Scientist: What surface does this minibinder cover? Its target is a DUF493 domain-containing protein from Bacteroidota.

Target sequence: MEPSQFRDLLNENNAWPSVYMFKFICPSDASTIAEVKGLFQGEISDLVMRDSSNGNYVSITIKTRVHDAGEVITYYEKASHIKGLMAL

Starting binder: EEEVIKKLKEAIKKHSKKHKIPVFLMYSFKGSNGDNYTYFLFYDYKSDSFTSYFSDKNATEKSVSEALGDPEDDILELVLDELQ

A model of the two together, with the target as the first chain:
């Protein structure tokens, strides 16, 4: 459950609609990476991946157009079900 | 263990102050009992304060440290790079 503070901070720091940048870090395995990409249903405008030095984790940066703070929060809520995922 | 959380908070605070934006971190992890938990951490540079909470009252920052294990060379590397 997201605190209402997060919605307010998103609205204070963004103008909607906008391209929002999500940064994820997760285990470097194909199924987890596929789950992350699948959150966006092909609406990704930009995707960058970078492996950790040991190759155990991957950084995934995804830019997508969002229409309001609620959409951002929904992406984070869905992401929270992906095991081992960190979002920044 | 506590050192990992301290490093995360320090990196978040530095990034927030440098860019004058609030910084948010969410971490979904598996507890020792096999349940999934979510850790939320954010820092607001205007109030110079951290706020954290968990999806479940049974999870703590120690639970987060244990789930990360000894990640200093790997997961923290990526986190710190993204927060530069």
């Amino acid at each position: 459950m997201e605190p209402s503070q997060f919605r307010d901070l998103l609205n204070e720091n963004n103008a909607w609609p906008s391209v929002y940048m999500f940064k994820f870090i997760c285990p470097s395995d194909a199924s987890t990476i596929a789950e992350v990409k699948g959150l966006f249903q092909g609406e990704i405008s930009d995707l960058v991946m970078r492996d950790s030095s040991n190759g155990n984790y991957v950084s995934i940066t995804i830019k997508t157009r969002v229409h309001d703070a609620g959409e951002v929060i929904t992406y984070y809520e869905k992401a929270s079900h992906i095991k081992g995922l960190m979002a920044l | 263990e506590e050192e990992v959380i301290k490093k995360l908070k320090e990196a978040i605070k530095k990034h927030s102050k440098k860019h004058k934006i609030p910084v948010f971190l969410m971490y979904s992890f598996k507890g020792s009992n096999g349940d999934n938990y979510t850790y939320f951490l954010f820092y607001d540079y205007k109030s110079d304060s951290f706020t954290s909470y968990f999806s479940d009252k049974n999870a703590t920052e120690k639970s987060v440290s244990e789930a990360l294990g000894d990640p200093e060379d790997d997961i923290l590397e990526l986190v710190l790079d993204e927060l530069q």

Colleague: It covers part of the target's sheet and the neighboring helices. The binder's first strand pairs with the target's last, making backbone hydrogen bonds to G84, L85 and A87. Its third helix lies across target I25 and Y57 and reaches the charged K23 and R50. The structures and effects on binding we discuss are all computed, not measured.

Scientist: Taking the starting design as our baseline, what do Y53I in the third strand and V79L in the third helix do?

Colleague: They are predicted to leave binding about the same, so the baseline stays. Isoleucine keeps the tyrosine's contact with target M1. The longer leucine still meets target I25 and M86 and also reaches L88, with no evident net benefit.

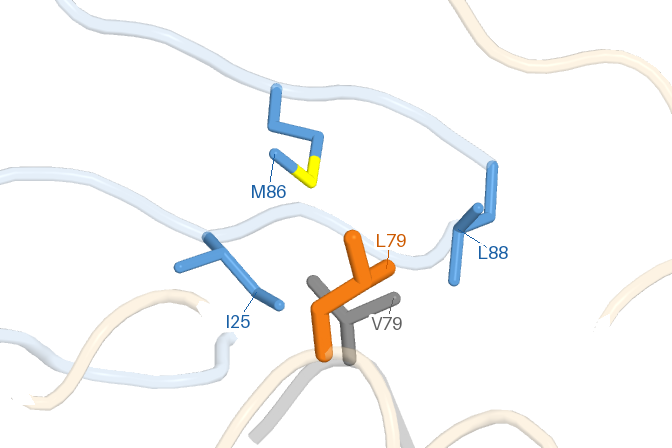
V79L beside target I25, M86 and L88, with the old side chain gray, the new one orange and target residues blue. Only one of the repeated predictions is pictured each time, with dashes for its possible hydrogen bonds; some don't hold up in repeat predictions, and the text doesn't count them.

Scientist: What about I21K, in a loop, with P71N in the third helix?

Colleague: This mutant is expected to enhance affinity and becomes the baseline. Neither old residue has a steady target contact. Now the lysine grazes target N13 and the asparagine rests against target Y57, while binder D74 shifts its hydrogen bond from target S52 to N54. Replacing proline may let the helix settle differently, but the mutations share the credit.

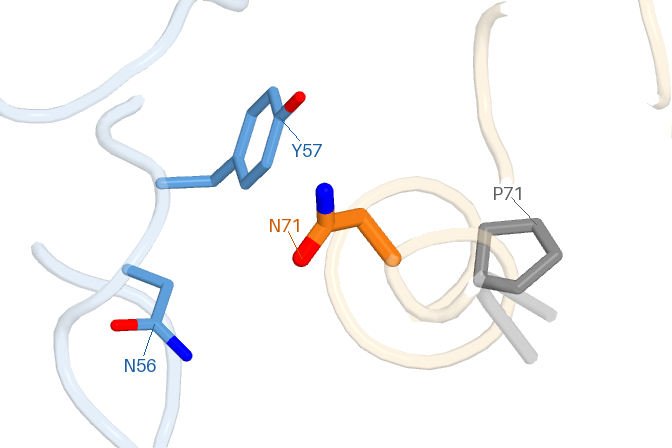
P71N with target N56 and Y57.

Scientist: And F42P in the second strand with L83I near the binder's end?

Colleague: That pair is computed to be unfavorable, and we drop it. Proline keeps the phenylalanine's contact with target M1 but loses L9, while residue 83 moves from target L88 to V48 and R50. Proline lacks a backbone NH and may disturb the strand, though either mutation could be responsible.

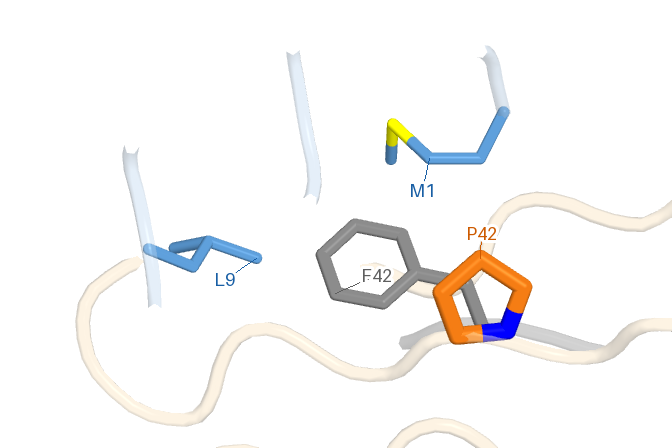
F42P with target M1 and L9.

Scientist: How do E77Q and L78V, neighbors in the third helix, fare?

Colleague: Predicted binding hardly changes, and the baseline stands. Glutamine gives up the glutamate's hydrogen bonds to target S53. Valine keeps target I25 and S52 but no longer reaches Y57, V58 or S59. Those contacts seem dispensable, or perhaps binder I75 compensates by meeting target I25.

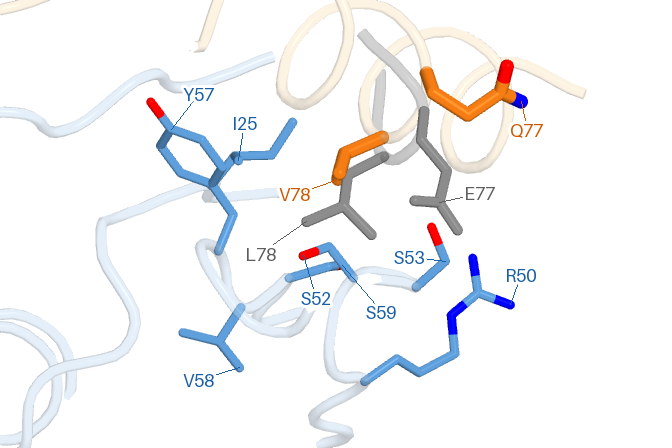
L78V and E77Q with target I25, S52, S53, Y57 and S59.

Scientist: Suppose those positions take E77A and L78Y instead.

Colleague: The mutant is computed to be neutral and isn't adopted. Alanine also loses the bonds to target S53. Tyrosine retains most of the leucine's partners and adds hydrogen bonds to target S59 and the R50 backbone. The site apparently accommodates side chains of quite different sizes.

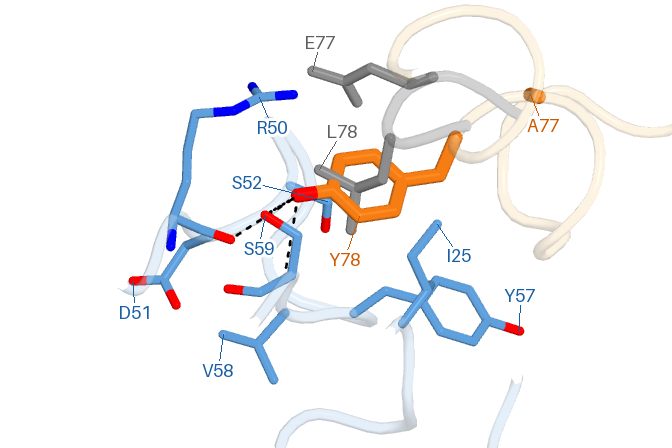
L78Y and E77A with target I25, R50, S52, Y57 and S59.

Scientist: What happens with L8Y in the first helix and E82S in the third?

Colleague: Expected affinity stays similar, so we keep the baseline. Serine preserves a backbone hydrogen bond to target K23 but loses the glutamate's salt bridges to K23 and R50 and its bond to S59. Tyrosine gains target M86, where leucine has no steady contact. That may offset the loss, or exposed salt bridges may be worth little here.

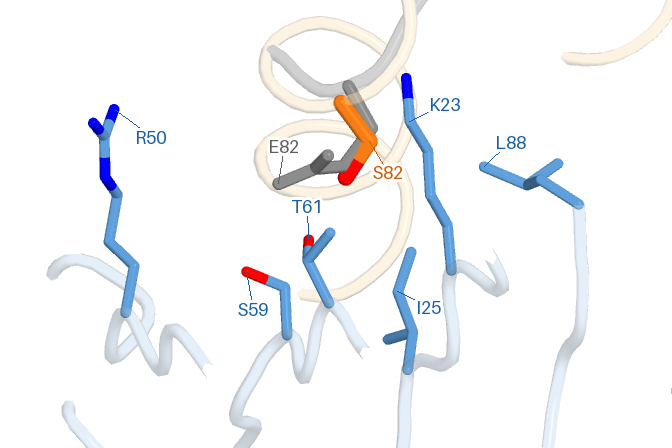
E82S with target K23, R50 and S59.

Scientist: And F29N in the first strand together with V79W?

Colleague: They are predicted to impair binding severely and are discarded. Residue 29 only skims target K83 and G84 in either form. Tryptophan extends the valine's reach from target I25 to M86 and L88, while binder L83 loses target L88. The large ring may crowd the patch, or removing phenylalanine may undermine the binder's own fold.

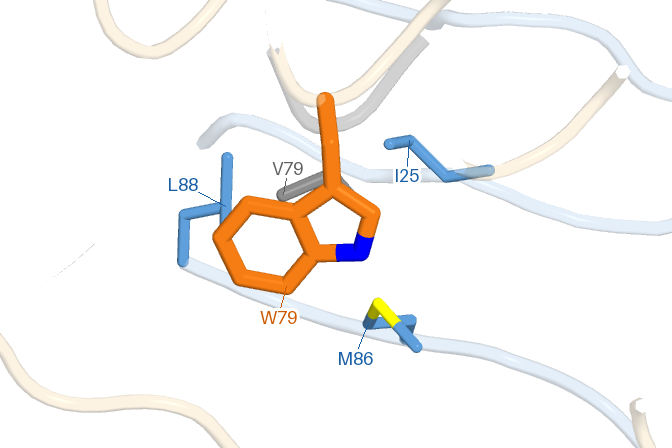
V79W with target I25, M86 and L88.

Scientist: What do T38V and F42L do in the second strand?

Colleague: Together they are predicted to improve binding, giving a new baseline. Valine sits against target S80, which threonine only brushes. Leucine keeps target L9 and trades M1 for Q5 and F6, while binder F40 picks up M1. I infer a snugger nonpolar fit against the target's helices, without being able to credit either mutation alone.

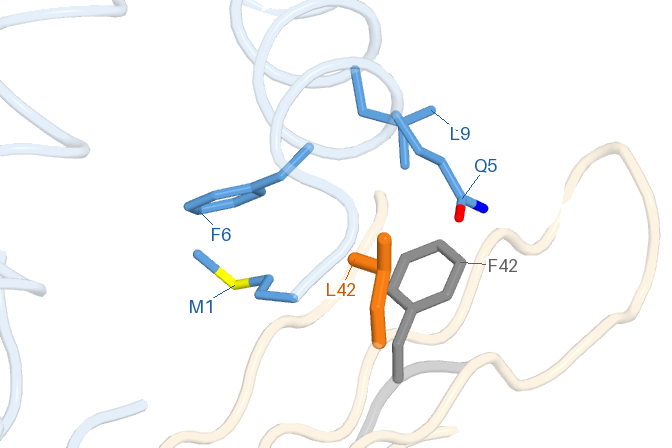
F42L with target M1, Q5, F6 and L9.

Scientist: How about L25V in the first strand and D81R in the third helix?

Colleague: Little change in affinity is expected, and neither is kept. Valine meets target M86 and L88 just as leucine does. Arginine replaces the salt bridge to target R50 with a like-charge encounter, but hydrogen bonds to target S59 and the backbone of R50 and D51, which may compensate.

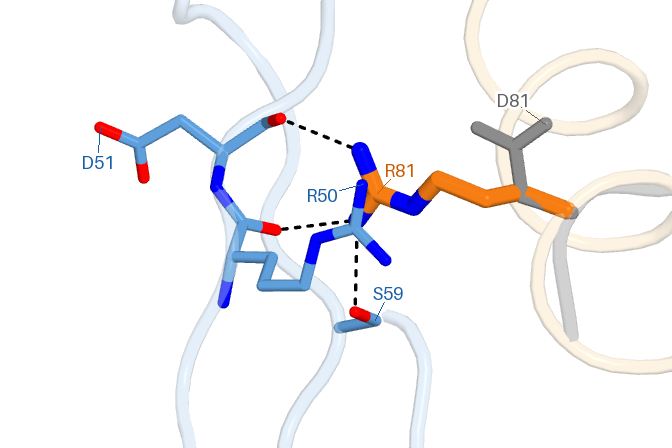
D81R with target R50, D51 and S59.

Scientist: What comes of Y27F in the first strand with V79I?

Colleague: This mutant is expected to reduce affinity, so it is set aside. Without the hydroxyl, residue 27 keeps target M86 but loses G84. Isoleucine adds target M86 to the valine's I25. These small differences don't readily explain the result, since the neutral E77A and L78Y mutant also loses that G84 contact.

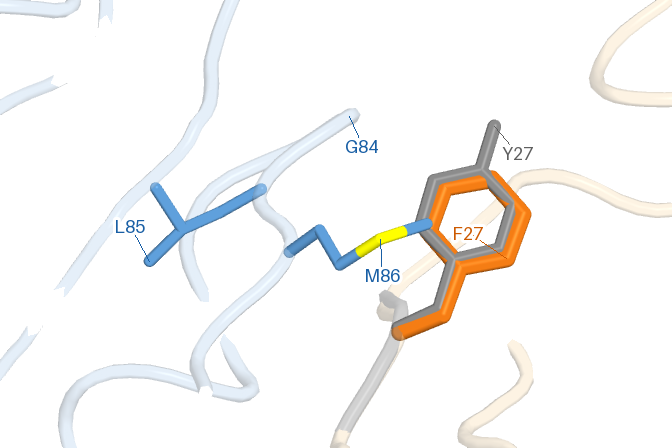
Y27F with target G84, L85 and M86.

Scientist: And if D81R is paired with N36D in the second strand?

Colleague: The computed effect is negligible, leaving the baseline in place. Aspartate touches target K83, where asparagine has no steady partner. Arginine again exchanges the salt bridge to target R50 for hydrogen bonds nearby.

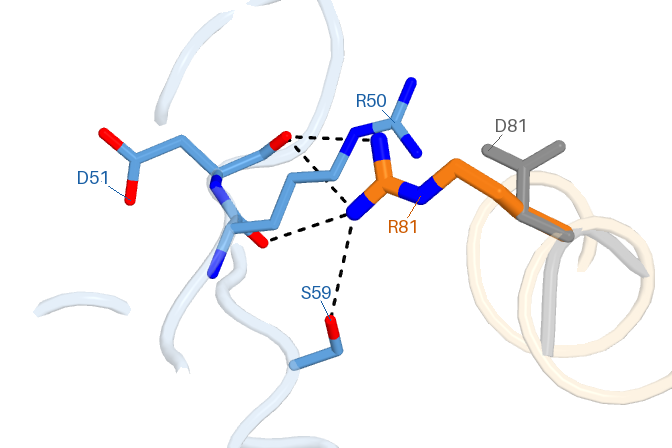
D81R beside target R50, D51 and S59.

Scientist: What about D81R with T51I in the third strand?

Colleague: Binding is predicted to be about equal, and the baseline holds. Isoleucine cannot make the threonine's hydrogen bond to target Q5 and only grazes it, while arginine behaves as before. That bond to Q5 doesn't appear essential.

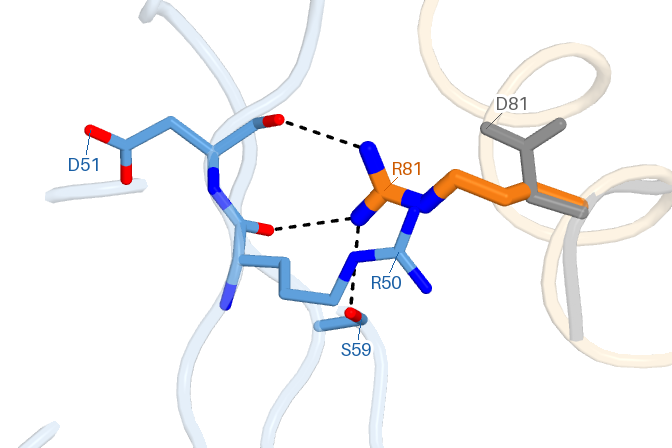
D81R near target R50, D51 and S59.

Scientist: And D81R with I12L in the first helix?

Colleague: This too is computed to be neutral and isn't carried forward. Neither residue at 12 steadily touches the target, so this is the clearest view of D81R. Its new hydrogen bonds plausibly balance the lost salt bridge to target R50.

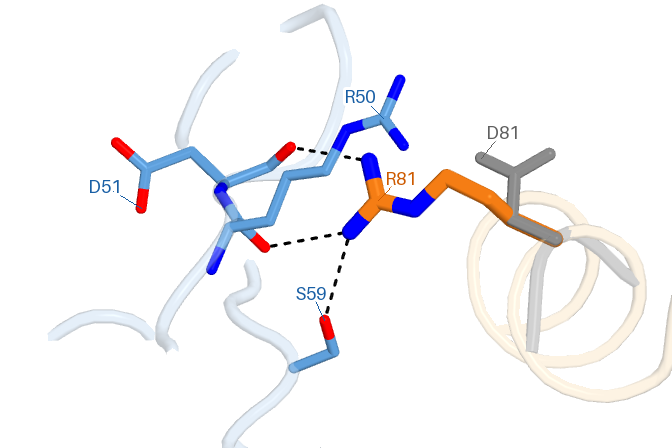
D81R and the target residues R50, D51 and S59.

Scientist: What does M26F in the first strand do alongside L78Y?

Colleague: The pair is computed to be strongly unfavorable and is rejected. Phenylalanine keeps the methionine's contacts with target A79, S80 and A87, including the backbone pairing, and adds Y76 and L85. Tyrosine again hydrogen bonds to target R50 and S59, while binder E77 loses target S53. Since L78Y is tolerated alongside E77A, I suspect the rigid ring at 26 fits less well than flexible methionine, though M26F never appears alone.

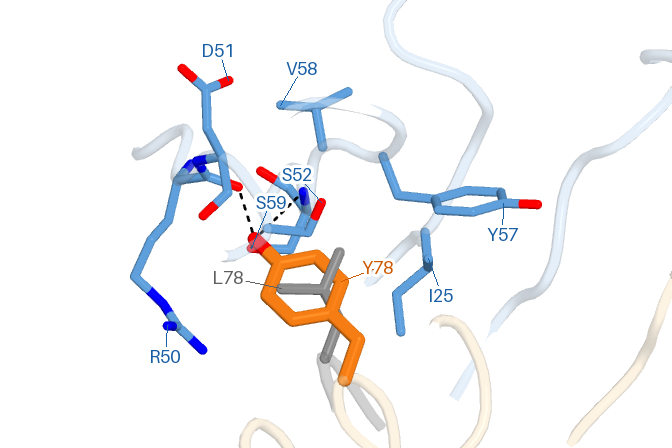
L78Y with target I25, R50, D51, Y57 and S59.

Scientist: How do K30E, in the first strand, and N36D fare?

Colleague: They are expected to leave affinity essentially unchanged, so the baseline remains. Glutamate removes a like-charge pairing with target K83, and the previously idle position 36 forms a salt bridge to it. The charges match better, but water may screen them at this edge of the interface.

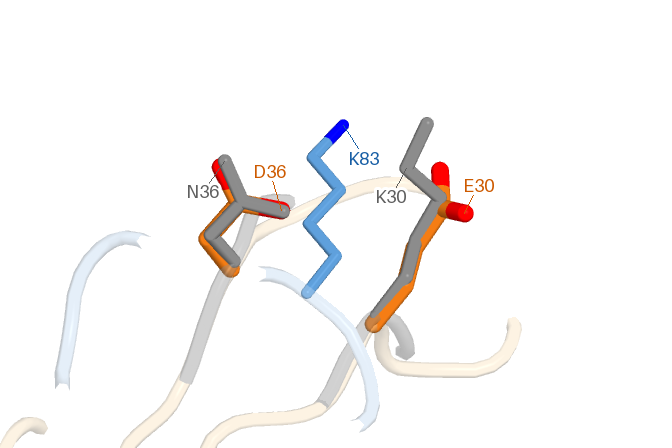
N36D and K30E with target K83.

Scientist: What about S28Q in the first strand and F40Y in the second?

Colleague: No real shift in binding is predicted, and we don't adopt them. Serine hydrogen bonds to the backbone of target S80 and I82. Glutamine instead lies against S80, I82 and K83 and bonds to the G84 backbone, keeping the strand pairing with L85. Tyrosine meets target M1 as phenylalanine does.

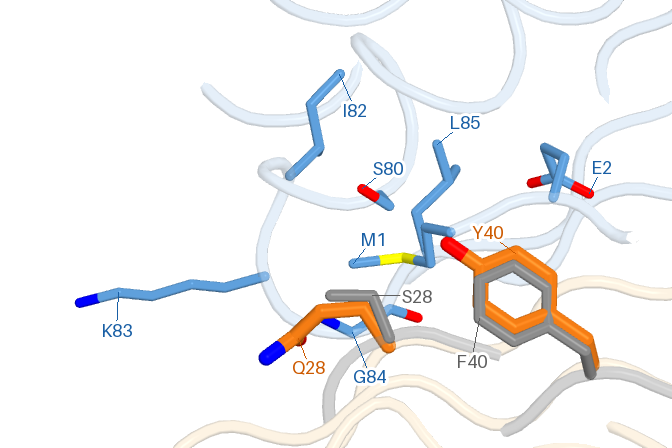
S28Q and F40Y with target M1, S80, I82, K83, G84 and L85.

Scientist: And prolines in the third helix, D81P and E82P?

Colleague: The mutant is computed to be roughly neutral, and the baseline is retained. The salt bridges to target K23 and R50 vanish, leaving mainly a contact between binder P82 and target R50. Binder L25 and L83 lose target L88, but binder H15 gains it. Prolines usually disrupt helices, and may be tolerated here because the chain is about to end.

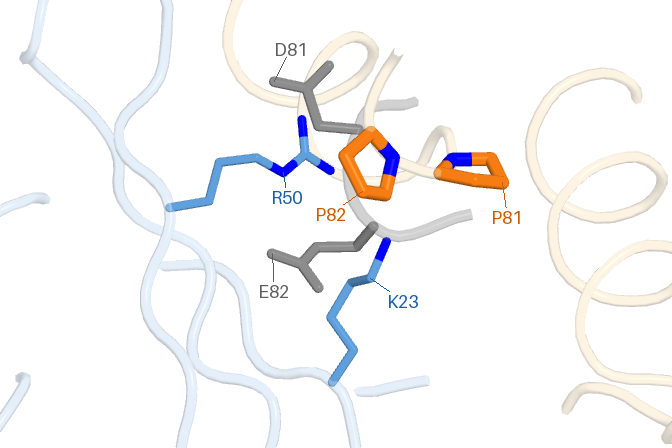
E82P and D81P with target K23 and R50, the old binder laid onto the new pose.

Scientist: What if we introduce L25M and L83M?

Colleague: Affinity is expected to hold steady, so the leucines stay. Methionine at 25 still meets target M86 and L88, and methionine at 83 still meets L88. This greasy patch seems to accept either nonpolar side chain.

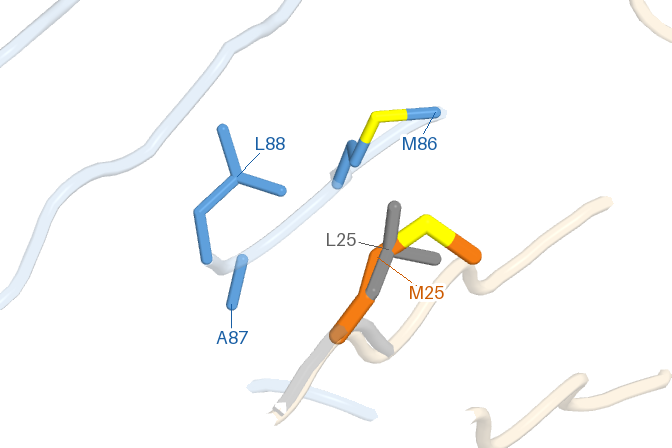
L25M with target M86, A87 and L88.

Scientist: How about N71V and D74N in the third helix?

Colleague: They are predicted to impair binding and are not kept. Valine still touches target Y57 but cannot make the hydrogen bond that asparagine forms with it in this baseline. Residue 74 goes from glancing contacts to hydrogen bonds with target S52 and N54. Losing the Y57 bond may outweigh those gains, although removing the charge at 74 could also matter.

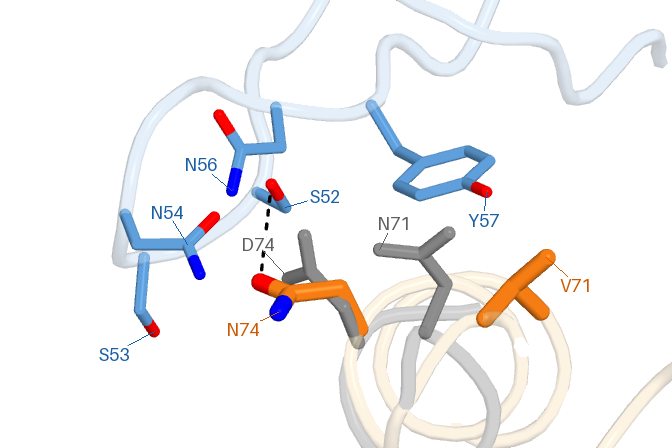
D74N and N71V with target S52, N54 and Y57.

Scientist: Which design comes out best overall?

Colleague: The one carrying I21K, P71N, T38V and F42L. It is predicted to bind far better than the start, with a confidently modelled interface.

Final binder: EEEVIKKLKEAIKKHSKKHKKPVFLMYSFKGSNGDNYVYFLLYDYKSDSFTSYFSDKNATEKSVSEALGDNEDDILELVLDELQ

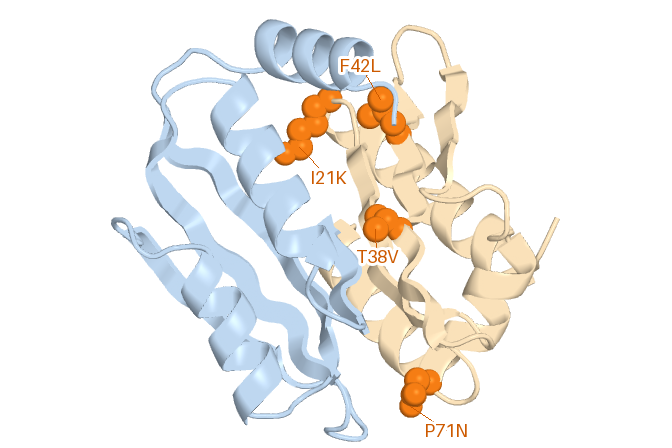
The final complex, with the target pale blue, the binder pale orange and side chains that differ from the start as orange spheres.

Scientist: So what does this target want from a binder?

Colleague: The predictions favor a strand that pairs with the target's last strand through binder M26 and S28, with flexible methionine at 26, tyrosine at 27 and a nonpolar residue at 25 over target M86 and L88. They favor valine at binder 38 against target S80 together with leucine at 42 against target Q5, F6 and L9. They also favor a hydrogen-bonding asparagine at binder 71 beside target Y57, accompanied by lysine at 21.

Over target I25, binder position 78 accepts valine, leucine or, in one setting, tyrosine, and 79 suits valine or leucine. Charge matching around target K23, R50 and K83 makes little predicted difference. The mutations to avoid, with the caution that each is seen only in a pair, are chiefly M26F, F29N and V79W, followed by F42P with L83I, Y27F with V79I, and N71V with D74N.